A binder at this site has to cover a helical surface where leucines lie among acidic and polar side chains, so it must bury hydrocarbon without leaving charged groups unpaired. The target is a DUF4124 domain-containing protein from Hahella sp. CCB-MM4, possibly just one domain of it, and the binder is a 121-residue nanobody. All structures and binding outcomes here are computational estimates, and none has been measured.

Target sequence: MLLLAVVTARADIYKCVDGDRTLYSDEPCGEQSQKIELLPPPDTTGQNKLSTDEMKTLSETLSQDRKIDSLNREIRDQRFLLEQLSANYESDRLQLEKALEEHLRGANSKIWYHHTYSQEAYRDRKRRLEEDIRQLYFEYWAERRLIQERLESLERTLSESK

Starting nanobody: QVQLQESGGGLVQPGGSLRLSCAASGRIFSIDAMSWFRQAPGKEREFVAVAPGLGGKTFYADSVQGRFTVSRDDAKNTVYLQMNSLKPEDTAVYYCAIGRRFSLLREPPYWGQGTQVTVSA

Predicted complex (target, then binder):
């Protein structure tokens, strides 16, 4: 708390679009002006205005930074989705494998034959559990591949943007 | 892709019974939960009942506990809602839903189109 907040960047900068031109100004320039918060450099010479070339460069830098930030956010989101997909698959697979194991164990018990299951019903449930395990595997790897392809595309686009 | 179609709705007197069905087309897994929701006019959709996968224990909203029974027939990919002792407050569009935790490429859960249940004197 003894480190006082540095009084910085009090100037507001606005992005202004006029037809095909994008300009930055310290004053609002219309209904579509967009406020941008920047830290100005220290004023050492009384220079407070940017040239047209400096304004164009600033505009392009800010636009590029927003694109890079958007790409980084989507990459993080896709990596999180991949992690969730893997965890959900593992949980679902374990539930199905446990159900199959319990079903097979029950078939070796007199209780199984006394509880109204026919041999056909036993085979039908076994087959369905096995089919579910197989289909869950294919669905998972197909979805994983799609997310990985999206990640590769995003990472390529990010590299090309730097 | 999974598509759901509800049926069995209609007009019934208070104290009456209805049995709703929801048939699913497409792949349903043994671990999928099959659920019922309802939406009364001017209200948000609310949970009614769920039949969890793998023969798990059913659960009900407090307002329907003891009156409604959910069941499923996995061989037919169908979930049922037996509604007994119906009250005017049960008047709603009833929706079935099927879902897991998740395929991230699908909107979970899958929803049906709904069937109207009207309970009036």

Residues are numbered sequentially along each chain, not by an antibody scheme. At the start, the nanobody's CDR1 loop lies against target Asp132, Gln135 and Leu136 and reaches Asp92 and Leu96. CDR2 touches Gln95 and Ala99, while CDR3 arginines pair with Asp92 and Glu139. Each mutant is compared with the parent sequence, meaning the best design up to that point.

## Mutant 1: positions 29 and 30

Changing phenylalanine 29 to leucine and serine 30 to isoleucine in CDR1 is predicted to be helpful. Leu29 rests against target Asp132, Gln135 and Leu136, just as the ring did. Ile30 gives up the serine's side-chain hydrogen bond to Asp132, keeps the backbone one, and packs against target Arg128. Extra nonpolar contact may outweigh the lost bond, but this mutant cannot separate the substitutions. Both enter the parent sequence.

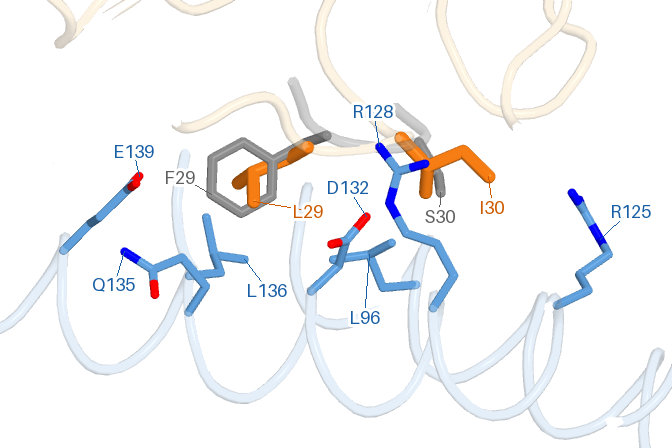
Phenylalanine 29 to leucine and serine 30 to isoleucine, with old side chains in gray, new ones in orange, and target residues including Arg128, Asp132 and Leu136 in blue. These views use one predicted model apiece and draw its polar contacts as dashes; a bond that most other predictions lack is treated as absent in the text.

## Mutant 2: positions 31 and 105

With isoleucine 31 to tyrosine in CDR1 and leucine 105 to isoleucine in CDR3, the design ranks far lower. In the parent, Ile31 sits against target Asp92, Gln95 and Leu96, and Leu105 against Leu81. The mutant has no reliable placement on the target. A bulky ring may crowd the first patch, or altered branching may spoil the second.

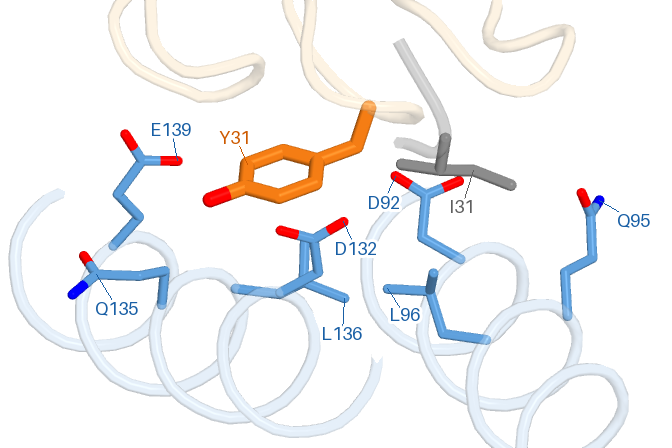
Isoleucine 31 to tyrosine near target Asp92, Gln95 and Leu96.

## Mutant 3: positions 30 and 104

Combining isoleucine 30 to aspartate with leucine 104 to serine is predicted to be very harmful. Ile30 had packed against target Arg128, and Leu104 of CDR3 against Gln84 and Asn88; now no convincing complex forms. Both substitutions remove hydrocarbon, and Asp30 would also bring a negative charge close to target Asp132. Either could be responsible.

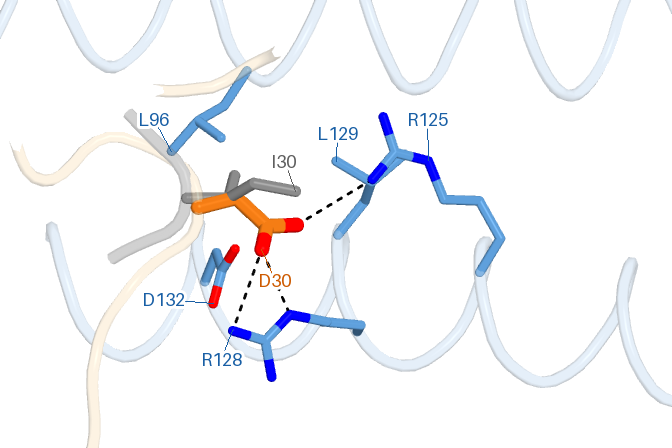
Isoleucine 30 to aspartate beside target Arg128, Leu129 and Asp132.

## Mutant 4: position 29

Leucine 29 to glutamate makes the nanobody much less likely to bind, by the model. The leucine covers target Asp132, Gln135 and Leu136, whereas the mutant finds no dependable binding position. A carboxylate here would probably be repelled by Asp132 and would have to shed water to lie against Leu136.

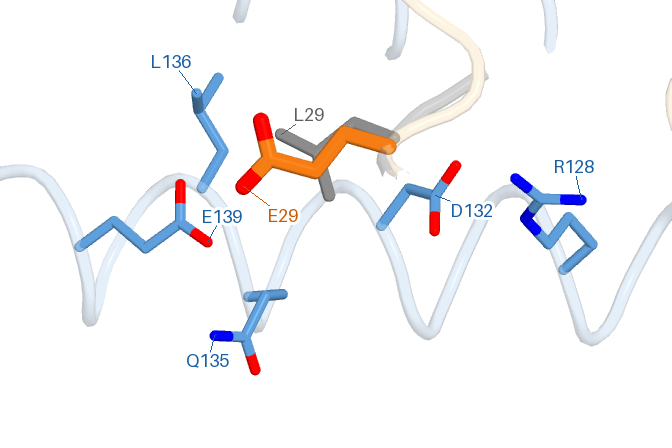
Leucine 29 to glutamate, overlaid on the parent's pose, near target Asp132, Gln135 and Leu136.

## Mutant 5: position 31

Isoleucine 31 to asparagine is far inferior by the score. The parent's packing against target Asp92, Gln95 and Leu96 gives way to an uncertain arrangement. Asparagine is not much smaller than isoleucine, so the likelier problem is polarity: an amide is a poor partner for Leu96.

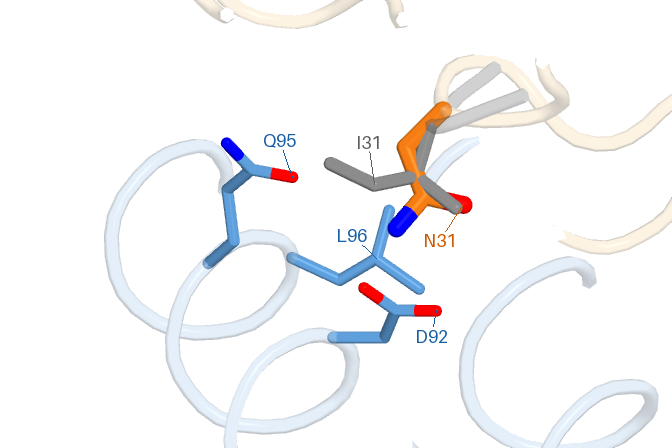
Isoleucine 31 to asparagine with target Asp92, Gln95 and Leu96.

## Mutant 6: position 29

The mutant carrying leucine 29 to proline ranks far below the parent, and its position on the target is unresolved. Proline is largely nonpolar, but its ring curls back onto the backbone. It probably cannot reach across target Asp132, Gln135 and Leu136 as leucine does, and it may distort CDR1.

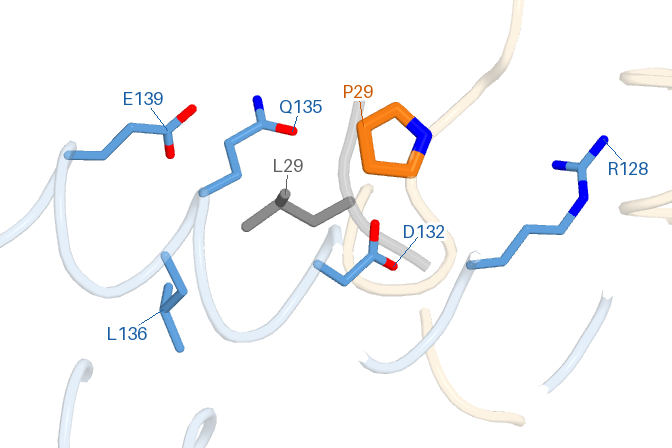
Leucine 29 to proline facing target Asp132, Gln135 and Leu136.

## Mutant 7: positions 29 and 31

Together, leucine 29 to histidine and isoleucine 31 to leucine are predicted to do great harm. No trustworthy complex remains to show what replaces the parent's packing around target Leu136 and Leu96. Histidine is more polar than the leucine it replaces, while Leu31 keeps the chemistry of isoleucine but changes its shape. Their separate effects are unknown.

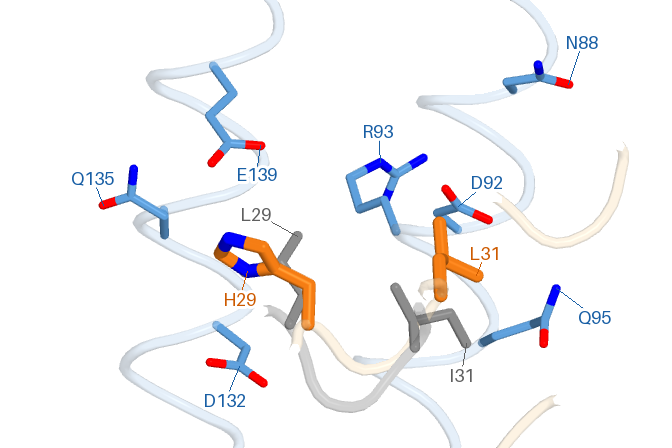
Leucine 29 to histidine and isoleucine 31 to leucine, superimposed on the parent's pose, near target Asp92, Gln95, Asp132 and Gln135.

## Mutant 8: position 107

Glutamate 107 to asparagine in CDR3 is superior by the score and joins the parent sequence. Neither side chain touches the target consistently, so the effect appears indirect. Elsewhere, binder Ile30 gains packing with target Leu129, Arg101 a hydrogen bond to Ser91, and Phe102 packing with Leu85, while binder Arg27 loses a salt bridge to Glu139. Removing a negative charge may help CDR3 settle against an acidic surface.

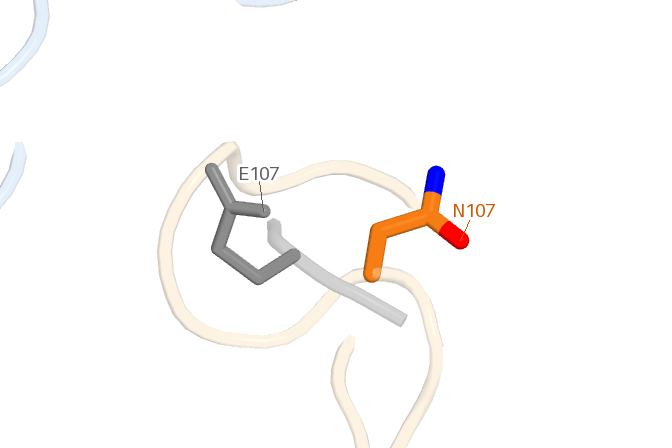
Glutamate 107 to asparagine, with no target residue close enough to be drawn.

## Mutant 9: position 30

Reverting isoleucine 30 to serine ranks much lower. Serine keeps the backbone hydrogen bond to target Asp132 and restores the side-chain one, but the packing against Leu129 disappears and the nanobody shifts. In this background, a branched nonpolar side chain seems worth more than an extra hydrogen bond, perhaps because water competes well for an exposed hydroxyl.

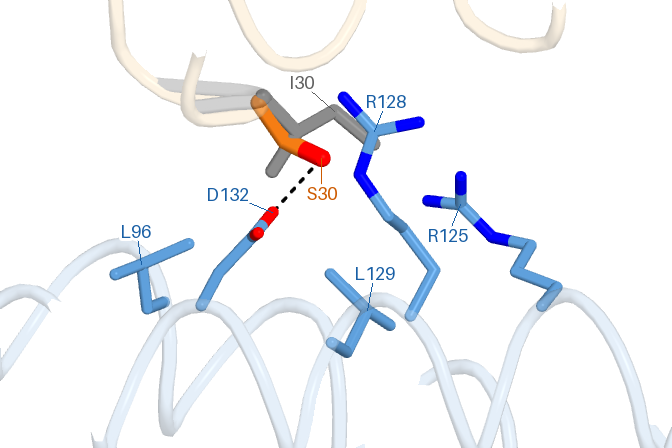
Isoleucine 30 to serine next to target Arg128, Leu129 and Asp132.

## Mutant 10: position 29

Leucine 29 to isoleucine is predicted to be harmless, with no clear gain, so Leu29 stays. Isoleucine meets the same target residues: Asp132, Gln135 and Leu136. Binder Ile30 loses contact with target Leu129, Leu54 with Leu96, and Arg101 with Ser91, at little apparent cost. Position 29 seems to need nonpolar bulk more than an exact shape.

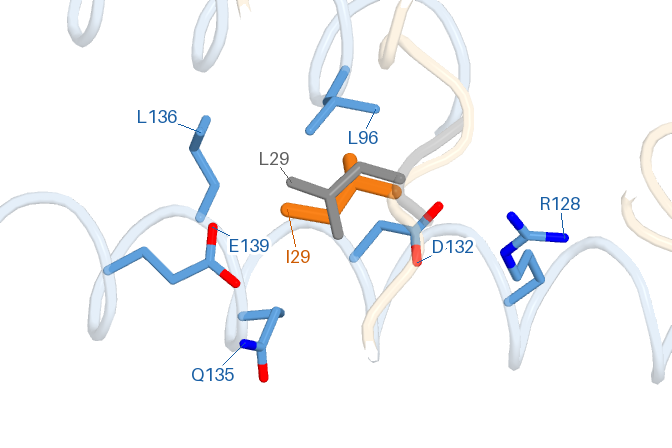
Leucine 29 to isoleucine against target Asp132, Gln135 and Leu136.

## Mutant 11: position 102

Phenylalanine 102 to tryptophan in CDR3 ranks about level with the parent and is not kept. The larger ring retains packing with target Leu85 and Asn88, and adds packing and a hydrogen bond with Asp92. The nanobody shifts, and its Arg27 gains salt bridges to target Glu131 and Asp132 and a hydrogen bond to the Glu131 backbone. Meanwhile binder Ile30 leaves Leu129 and Arg101 loses its bond to Ser91. The gains and losses may simply cancel.

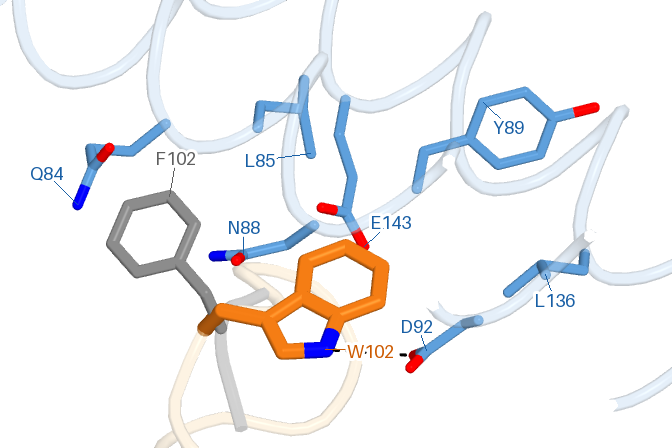
Phenylalanine 102 to tryptophan among target Leu85, Asn88 and Asp92.

## Mutant 12: position 100

By the model, arginine 100 to tyrosine in CDR3 leaves the nanobody far less likely to bind. The arginine packs against target Leu136 and forms a salt bridge with Glu139, while the mutant cannot be placed with confidence. Tyrosine offers packing surface and a hydroxyl but no positive charge, which is probably what this spot needs.

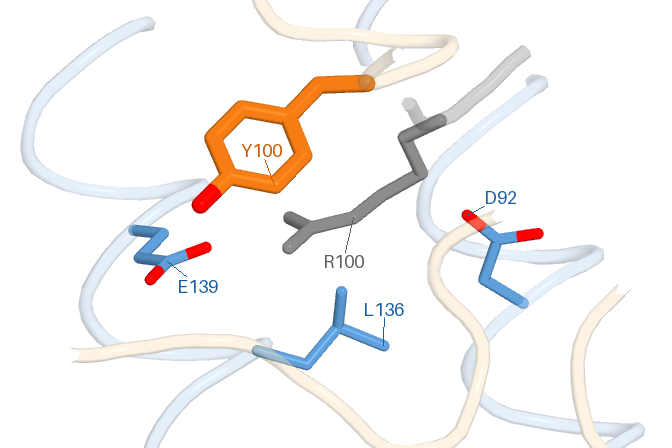
Arginine 100 to tyrosine near target Leu136 and Glu139.

## Mutant 13: position 102

Phenylalanine 102 to valine ranks higher, and this mutant becomes the parent sequence. Where the ring lay against target Leu85 and Asn88, valine touches Leu85, Tyr89 and Leu136. Binder Ile30 loses its contact with Leu129, and Ile31 with Gln95. The compact side chain appears to nestle into a nonpolar patch between helices that neither phenylalanine nor tryptophan fully reaches.

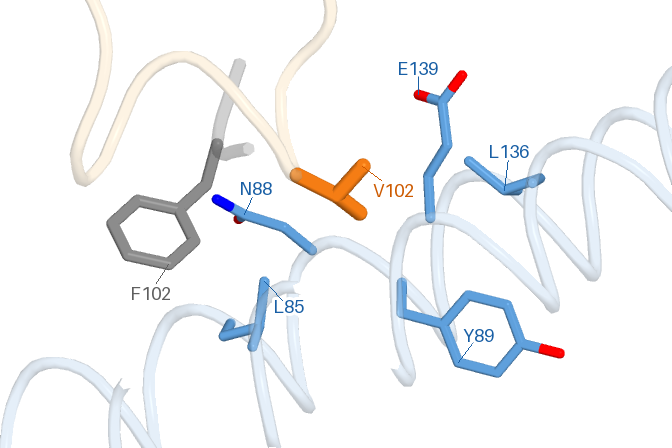
Phenylalanine 102 to valine, with the old binder laid onto the new pose, near target Leu85, Tyr89 and Leu136.

## Mutant 14: positions 29 and 101

Pairing leucine 29 to asparagine with arginine 101 to leucine is greatly inferior by the score, and yields no credible complex. In the parent, Arg101 of CDR3 packs against target Asn88, hydrogen bonds to Asn88 and Ser91, and forms a salt bridge with Asp92. A leucine side chain cannot supply those polar interactions. Asn29 also puts an amide where leucine covered target Leu136, so the loss cannot be assigned to either substitution alone.

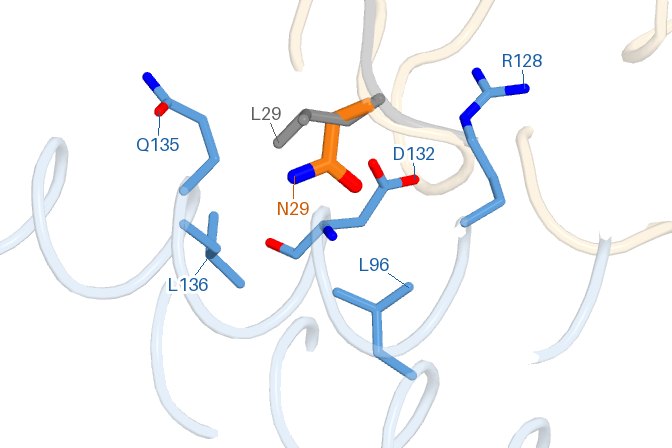
Leucine 29 to asparagine, placed on the parent's pose, beside target Asp132, Gln135 and Leu136.

## Mutant 15: position 54

Leucine 54 to phenylalanine in CDR2 is predicted to be harmful. Leucine spans target Gln95, Leu96 and Ala99, but phenylalanine reaches only Ala99. The flat, rigid ring probably follows this helix surface less well, giving less packing despite its greater size.

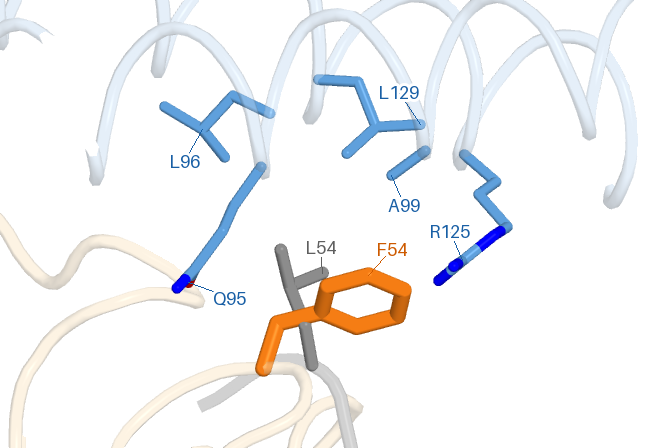
Leucine 54 to phenylalanine alongside target Gln95, Leu96 and Ala99.

## Mutant 16: position 100

Arginine 100 to isoleucine ranks far lower. The packing and salt bridge with target Glu139 vanish, and isoleucine finds no lasting contact. Binder Arg101 also loses a hydrogen bond and packing with target Asn88. Binder Arg27 picks up a salt bridge to Glu139, but that evidently does not compensate. As with tyrosine, the result suggests a need for positive charge at position 100 itself.

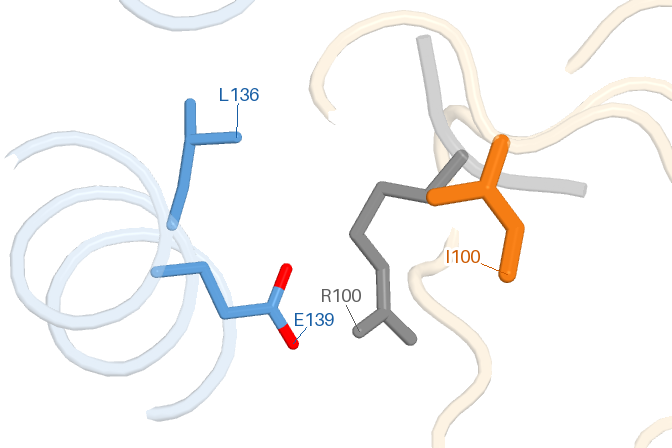
Arginine 100 to isoleucine with target Leu136 and Glu139.

## What the predictions favor

The best design overall is mutant 13, which carries phenylalanine 29 to leucine, serine 30 to isoleucine, phenylalanine 102 to valine and glutamate 107 to asparagine. It ranks far above the starting nanobody, although its predicted interface is only moderately confident.

Final nanobody: QVQLQESGGGLVQPGGSLRLSCAASGRILIIDAMSWFRQAPGKEREFVAVAPGLGGKTFYADSVQGRFTVSRDDAKNTVYLQMNSLKPEDTAVYYCAIGRRVSLLRNPPYWGQGTQVTVSA

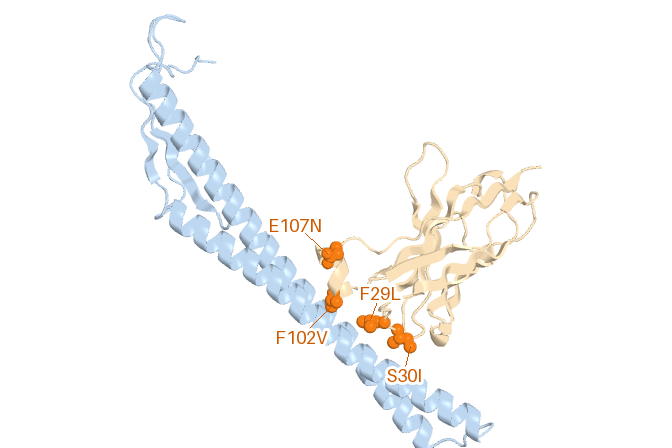
The final complex, with the target in pale blue, the binder in pale orange, and side chains that differ from the start as orange spheres.

In this model, binder Arg106 and Asn107 engage target Glu143, and Leu105 lies against Gln84 and Leu85. The Ile28 backbone and framework residues Asp74 and Asn77 hydrogen bond to target Arg128.

The predictions favor aliphatic side chains over the target's leucines. That means leucine or isoleucine at binder position 29 against Leu136, isoleucine at 31 and leucine at 54 against Leu96, and a compact valine at 102 against Leu85, Tyr89 and Leu136. Isoleucine is also preferred at 30, although its packing varies and only its backbone bond to Asp132 persists.

The target's carboxylates call for arginines. The evidence is strongest for Arg100 with Glu139; Arg101 with Asp92 and Arg106 with Glu143 are supported by their modelled contacts but are never tested alone. Neutral asparagine is favored over glutamate at 107.

The choices to avoid are glutamate or proline at 29, serine at 30, asparagine at 31, phenylalanine at 54, and trading away the positive charge at 100.